# Fitting a minibinder to a nuclear transport factor 2 family protein

The surface covered by this binder was largely nonpolar: aromatic and aliphatic side chains from helices, strands and loops, with charged residues among them. It belonged to a nuclear transport factor 2 family protein from Bacteroidota, and the binder was a three-helix miniprotein of 63 residues.

Target sequence: MMKNLIITLLLTGTALTASAQRAKKASLIFSEYLAAVSSGNPKAAASFFTEDGYMEAPYVAAFGMPAKFQGHDVIEATMAGLLKLAPNFHFTGMKVVSETPNQLVAEYESEATTATGRPYKMQYIGVITLKNGKIFSHKEYLNTVPFVEALFPNGLKDLIK

Starting binder: SSSESARDTFFKIMGNDIMPLIARSMTDDERREARDAVRALLARTGSPPLRAFLERVLELLSE

Structure prediction before any mutation:
Amino acid sequence: MMKNLIITLLLTGTALTASAQRAKKASLIFSEYLAAVSSGNPKAAASFFTEDGYMEAPYVAAFGMPAKFQGHDVIEATMAGLLKLAPNFHFTGMKVVSETPNQLVAEYESEATTATGRPYKMQYIGVITLKNGKIFSHKEYLNTVPFVEALFPNGLKDLIK
Amino acid sequence: SSSESARDTFFKIMGNDIMPLIARSMTDDERREARDAVRALLARTGSPPLRAFLERVLELLSE
């Protein structure tokens, strides 16, 4: 009787502990990803994605760039490029709009000064999907005006004939 | 060089470091659609640095 009671208590306690250690919320995973980007660690940022994960920036397609950044190597290279352009780039806030275990819609912001002293302040909406506690897709919608003003050789003039 | 702008650096990084990896991972259909979009932009764009970047992108998508 005593052995059976002890075994039952251990199994019950183990089950409760395992249940309390559920998968992280989508918003927490994304917040940690944004922190990895802000810390200037491209490999760590890429590791938040599944092996077949991708980023997408649909509005930059207006400039003739394919908007899909598929796989860890491309994501890491993109983050390394961001650090070259703006070493102090960082995210400054996030607000959850909608959250399920496998999808997040968030508003978030970033700030930087480019290597040549141009300001870059951005507001985003992101749609993030997850698989097994990792980011499968990160679709990011950004304001193209500050993007072009900061990154194009002649700013907005490069868009006007 | 000290005269290189962040703007020139962005197109250089995209064209040399990132776009080759992206283009290599695209399907034939995706490359064809992207080429059509780039050609449409080239027809409307007078900016020499943007045109040079778009020509680089088109070259990578045509391999």
């Amino acid at each position: 009787m005593m052995k059976n009671l002890i075994i039952t208590l251990l199994l019950t306690g183990t089950a409760l502990t395992a249940s309390a250690q559920r998968a992280k919320k989508a918003s927490l995973i994304f917040s940690e990803y944004l922190a990895a980007v802000s810390s200037g660690n491209p490999k760590a940022a890429a590791s938040f994605f599944t092996e077949d994960g991708y980023m997408e920036a649909p509005y930059v397609a207006a400039f003739g760039m394919p908007a899909k950044f598929q796989g860890h190597d491309v994501i890491e290279a993109t983050m390394a490029g961001l650090l070259k352009l703006a070493p102090n780039f960082h995210f400054t806030g996030m607000k959850v709009v909608s959250e399920t275990p496998n999808q997040l819609v968030a508003e978030y912001e970033s700030e930087a000064t480019t290597a040549t002293g141009r300001p870059y302040k951005m507001q985003y909406i992101g749609v993030i999907t997850l698989k097994n506690g990792k980011i499968f897709s990160h679709k990011e919608y950004l304001n193209t005006v500050p993007f072009v003003e900061a990154l194009f050789p002649n700013g907005l003039k490069d868009l006007i004939k | 060089s000290s005269s290189e702008s962040a703007r020139d650096t962005f197109f250089k990084i995209m064209g040399n470091d990132i776009m080759p990896l992206i283009a290599r991972s695209m399907t034939d259909d995706e490359r064809r659609e992207a080429r059509d979009a780039v050609r449409a932009l080239l027809a409307r764009t007078g900016s020499p640095p943007l045109r040079a970047f778009l020509e680089r992108v088109l070259e990578l998508l045509s391999e």

All structures and binding changes were computed, and none was measured at the bench. Each design was compared with its parent sequence, the best one up to that point. Mutated positions always refer to the binder.

## Design 1: F to H at position 10, L to E at position 41

Binder F10, in helix 1, lay among target M65, L85, F147, L151 and F152, while L41, in helix 2, met target F63. When both mutations were modeled, the complex was greatly destabilized, and they were dropped. No reliable binding pose emerged. Polar groups probably suited these greasy surroundings poorly, though either mutation could have been responsible.

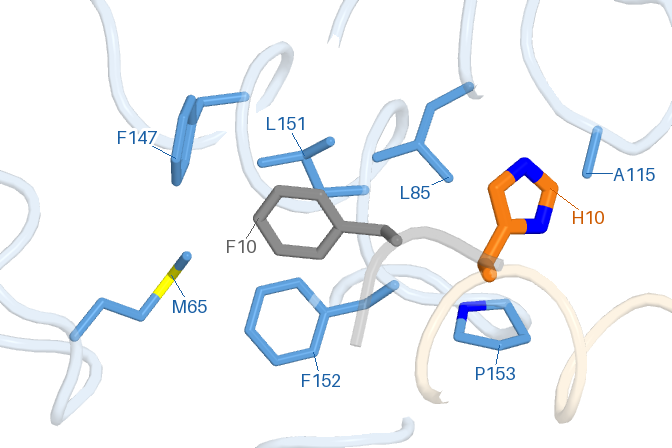
F to H at position 10 near target M65, L85 and F152, with the old side chain gray, the new one orange and target residues blue. Each close-up shows one of several predicted models, with close polar atoms joined by dashes; only those that persist from model to model count as bonds in the text.

## Design 2: V to L at position 57

Binder V57, in helix 3, only grazed target G64 and P66. In silico, leucine raised the expected affinity, and it was kept. It rested against target M65, suggesting that the longer side chain closed a gap.

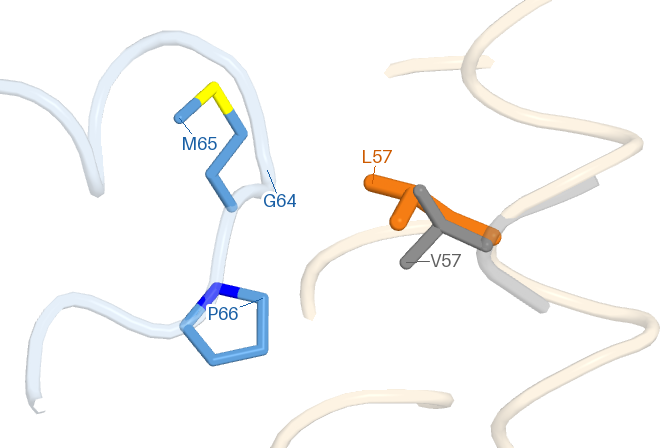
V to L at position 57, beside target G64, M65 and P66.

## Design 3: L to F at position 50

Binder L50, in helix 3, scarcely reached target F152, D158 and L159. The binder bearing phenylalanine was predicted to engage the target more tightly than the parent sequence did, and replaced it. The ring settled against target F63, F152 and L159, probably filling this aromatic-rich patch better than leucine had.

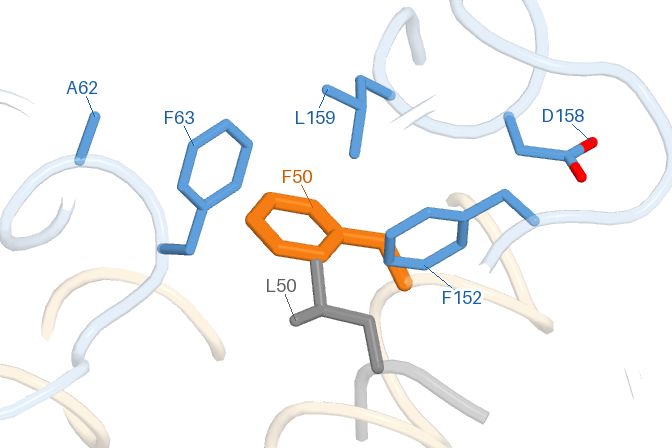
L to F at position 50, among target F63, F152 and L159.

## Design 4: S to A at position 3, F to H at position 10, I to L at position 13

Binder S3, in the N-terminal loop, brushed target A150 through P153. F10 occupied its nonpolar patch, and I13, in helix 1, met target G81, K84 and L85. In the calculations, the mutations appeared to compromise binding severely and were discarded. The binder could not be placed reliably. Histidine at position 10 was again a suspect, but was never tested alone.

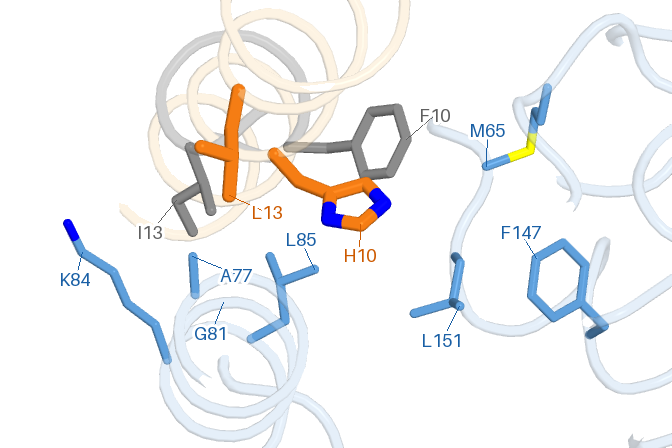
F to H at position 10 and I to L at position 13, near target M65, K84 and L85.

## Design 5: F to L at position 53

Binder F53, in helix 3, touched target M65, F147 and F152. With leucine in place, the binder was predicted to fall far short of the parent sequence, which stayed. No dependable pose was found. Since leucine is also nonpolar, the ring's size and flat shape probably mattered.

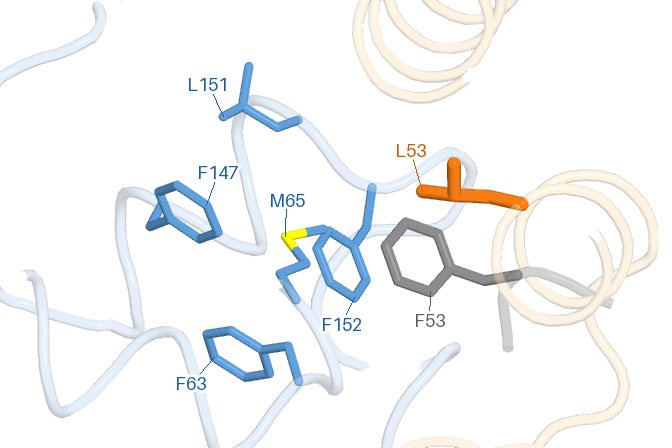
F to L at position 53, near target M65, F147 and F152.

## Design 6: R to Q at position 7, P to D at position 49

Binder R7, in helix 1, skimmed target L151, F152 and P153, and P49, early in helix 3, leaned on target D158. The variant was predicted to be affinity-enhancing and became the parent sequence.

Q7 made no lasting contact, and D49 sat near the like charge of target D158, so neither residue's contacts explained the gain. Elsewhere, binder F11 reached target D158 and binder M14 reached target F69, which may have helped.

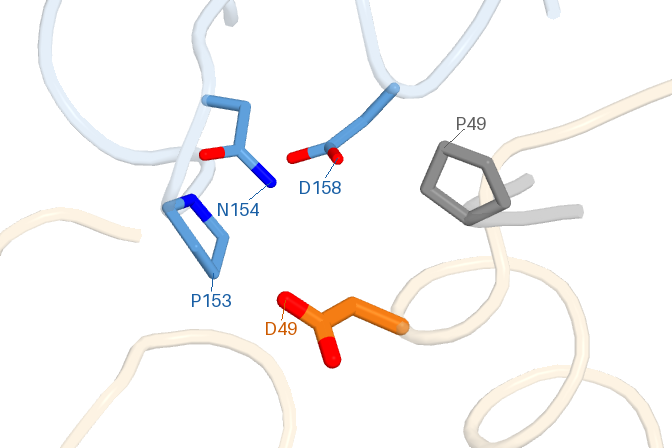
P to D at position 49 near target D158, with the old binder overlaid on the new pose.

## Design 7: S to N at position 47

Binder S47, in the loop before helix 3, hydrogen-bonded to target D158 through both backbone and side chain. When asparagine was modeled, the complex was destabilized, so serine stayed. N47 retained a hydrogen bond to D158 but lost the one between the backbones, perhaps because its bulk held the loop away.

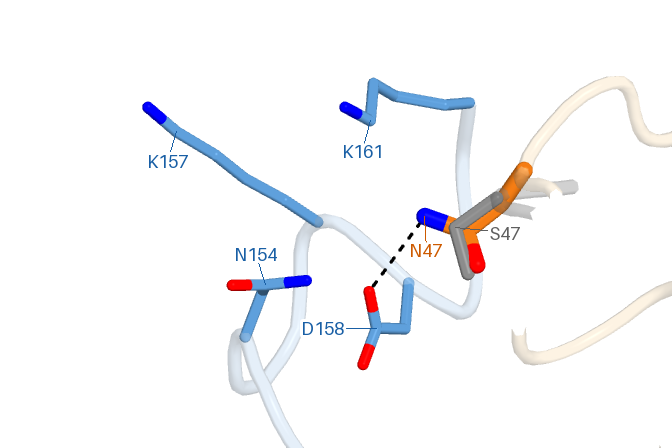
S to N at position 47, beside target K157 and D158.

## Design 8: A to F at position 6

Binder A6, in helix 1, had no consistent target contact in the parent sequence. In silico, phenylalanine left the expected affinity about the same and was not adopted. The ring reached target L85, T114, T116, A150 and L151, but the pose shifted. Binder F10 lost target F147 and F152, and binder F11 also left F152, so gains and losses may have canceled.

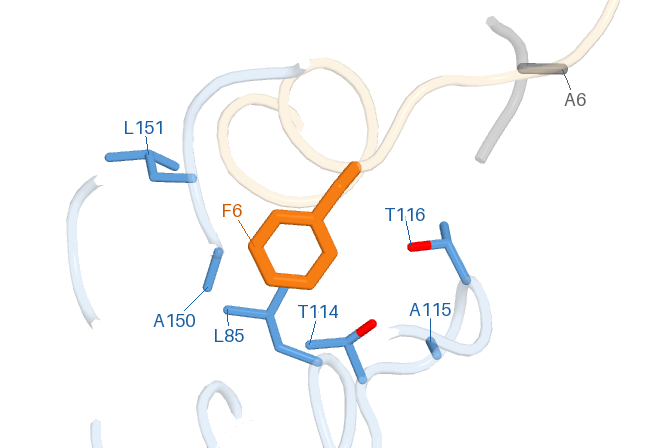
A to F at position 6 near target L85, T114 and L151, with the old binder overlaid on the new pose.

## Design 9: S to T at position 3, A to F at position 6, V to A at position 38

Binder S3 and A6 lacked steady partners, while V38, in helix 2, rested on target G64. The binder bearing these mutations was predicted to engage the target far less tightly than the parent sequence did, and was set aside.

The pose shifted, F6 found much the same patch, and T3 grazed target E149 and A150. A38 lost target G64, a plausible cost of shortening the side chain, although that mutation was not isolated.

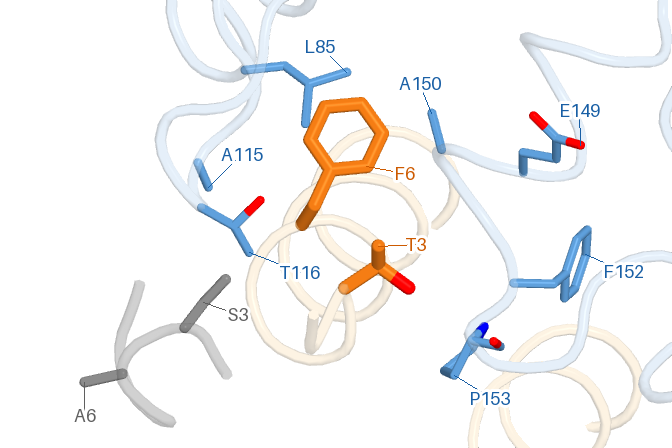
A to F at position 6 and S to T at position 3 near target L85, E149 and A150, with the old binder overlaid on the new pose.

## Design 10: S to T at position 3, I to A at position 22

Binder S3 was free of the target, whereas I22, in helix 1, touched target P66, F69 and V74. In the calculations, the pair appeared roughly neutral and was not kept. T3 remained free, and A22 held only target F69, suggesting that bulk at position 22 contributed little.

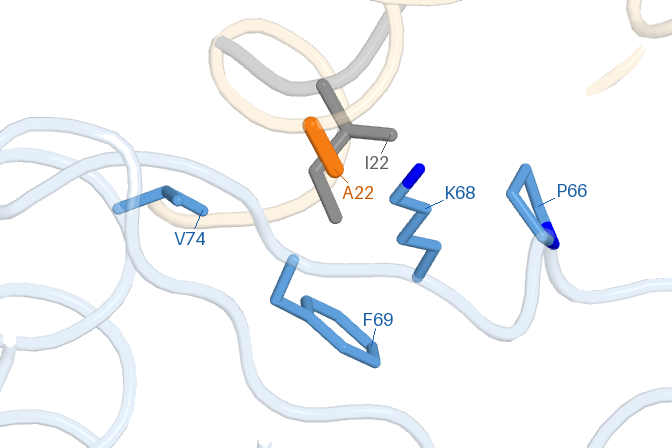
I to A at position 22, near target P66, F69 and V74.

## Design 11: L to F at position 21

Binder L21, in helix 1, lay against target V74. With phenylalanine in place, the binder was predicted to underperform the parent sequence, so leucine remained. The ring added target D73 and A77, but binder M14 and I18 lost target F69, and I18 also lost A77. The larger residue apparently disturbed its neighbors' packing.

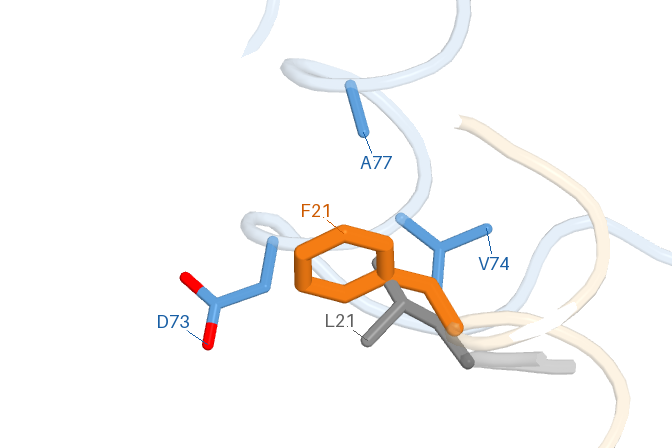
L to F at position 21, beside target D73, V74 and A77.

## Design 12: S to T at position 3, S to R at position 5

Neither serine in the binder's N-terminal loop held on to the target. The variant was predicted to be affinity-preserving and was not carried forward. The replacements also found no stable partner, which probably explained why the added charge mattered little.

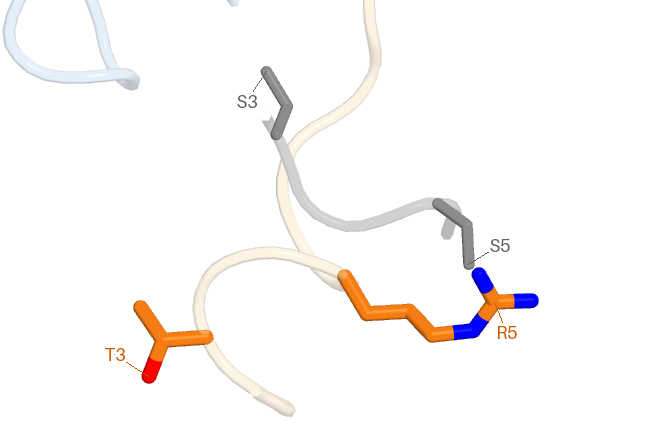
S to T at position 3 and S to R at position 5, with the old binder overlaid on the new pose and no target residue close enough to draw.

## Design 13: F to Y at positions 10 and 11, F to L at position 50

Binder F10 sat in its nonpolar patch, and neighboring F11 touched target F152, P153 and D158. Binder F50 met target F63, F152, D158 and L159. When the mutations were modeled, the complex was strongly destabilized, and they were rejected. No trustworthy pose remained. Burying tyrosine hydroxyls may have been costly, but the design also undid the favorable mutation at position 50.

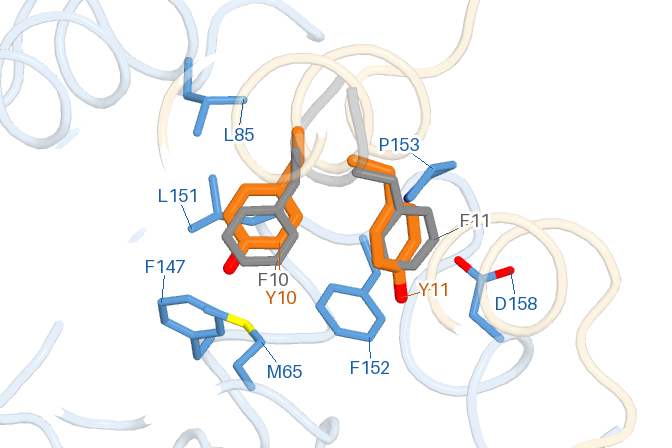
F to Y at positions 10 and 11 near target M65, F152 and P153, with the variant overlaid on the earlier pose.

## Design 14: F to R at position 11, I to H at position 13, S to V at position 47

Binder F11 lay on target F152, P153 and D158, and I13 on target G81, K84 and L85. Binder S47 hydrogen-bonded to target D158. In silico, the mutations sharply lowered the expected affinity and were dropped. The pose was uncertain, and disrupted nonpolar packing or loss of the serine hydroxyl could each have contributed.

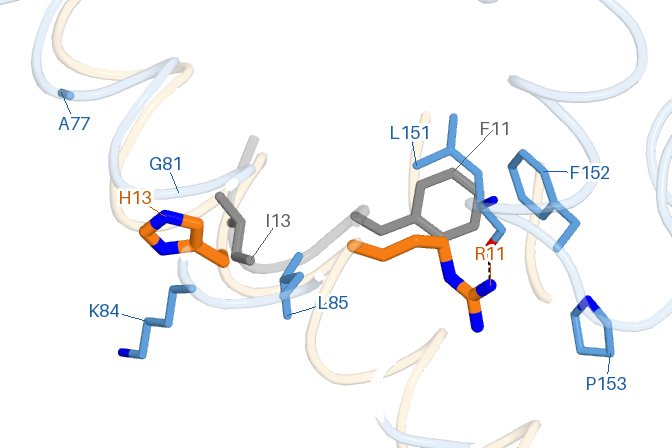
I to H at position 13 and F to R at position 11, near target K84, L85 and F152.

## Design 15: S to V at position 2

Binder S2, in the N-terminal loop, had no regular target partner. The binder bearing valine was predicted to engage the target about as tightly as the parent sequence, which was retained. Valine likewise found no partner, probably lying too far from the interface.

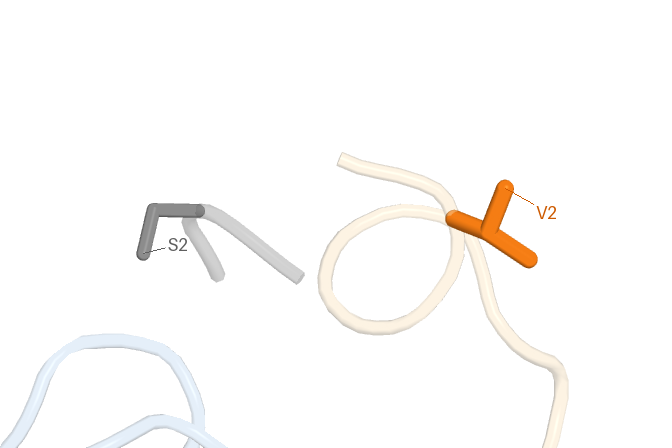
S to V at position 2, with the old binder overlaid on the new pose and no target residue close enough to draw.

## Design 16: S to T at position 3, A to F at position 6, T to M at position 9

Binder S3 and A6 made no persistent contacts, and T9, in helix 1, touched target P153. In the calculations, the mutations appeared to boost binding, and all were kept.

T3 stayed free, M9 met target A115, and F6 covered target L85, T114, T116, A150 and L151. As in design 8, the pose shifted: binder Q7 hydrogen-bonded to the backbone of target L151, while binder F10 and F11 left target F152. Because F6 alone had been neutral, methionine's reach may have tipped the balance, although its effect was not isolated.

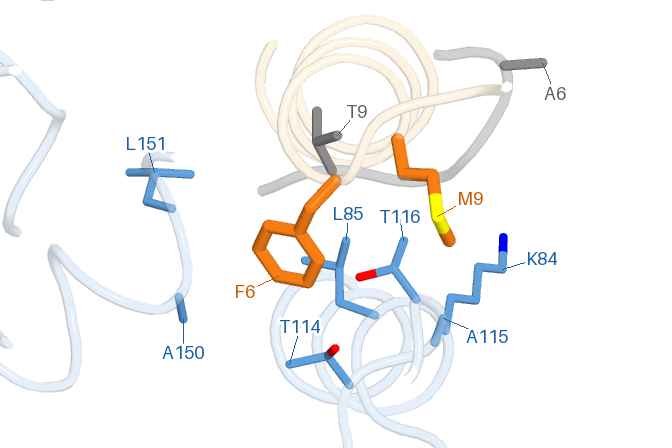
A to F at position 6 and T to M at position 9 near target L85, A115 and L151, with the old binder overlaid on the new pose.

## The final design

Design 16 was the best overall, with a confidently modeled interface and far better predicted binding than the start. Its new residues were T3, F6, Q7, M9, D49, F50 and L57.

Final binder: SSTESFQDMFFKIMGNDIMPLIARSMTDDERREARDAVRALLARTGSPDFRAFLERLLELLSE

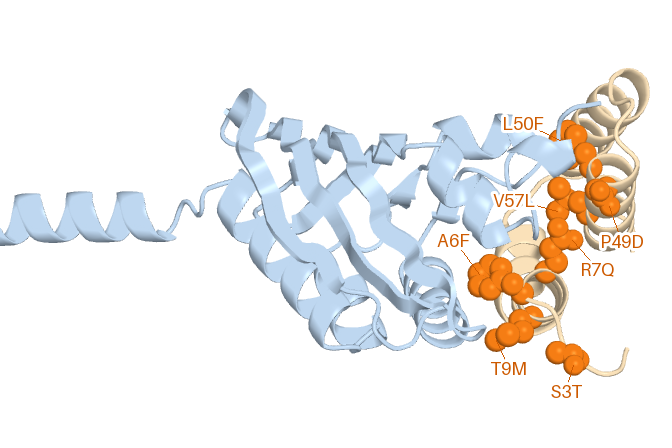
The final complex, with the target pale blue, the binder pale orange and side chains that differed from the start as orange spheres.

## What this target wanted from a binder

The predictions favored large nonpolar side chains over target F63, M65, L85, L151 and F152. Single mutations supported phenylalanine over leucine at binder positions 50 and 53, and leucine over valine at 57. Combined mutations pointed less directly to phenylalanine at 10, and to phenylalanine at 6 accompanied by methionine at 9.

Among polar contacts, a small serine at binder position 47 suited target D158 better than asparagine did. Binder D17 formed a salt bridge with target K84, though its value went untested.

The predictions disfavored phenylalanine at binder position 21, along with combinations that shortened V38 or placed more polar residues at 10, 11, 13 or 41. Mutations confined to the N-terminal loop changed little, and added contacts did not reliably help when they displaced existing packing.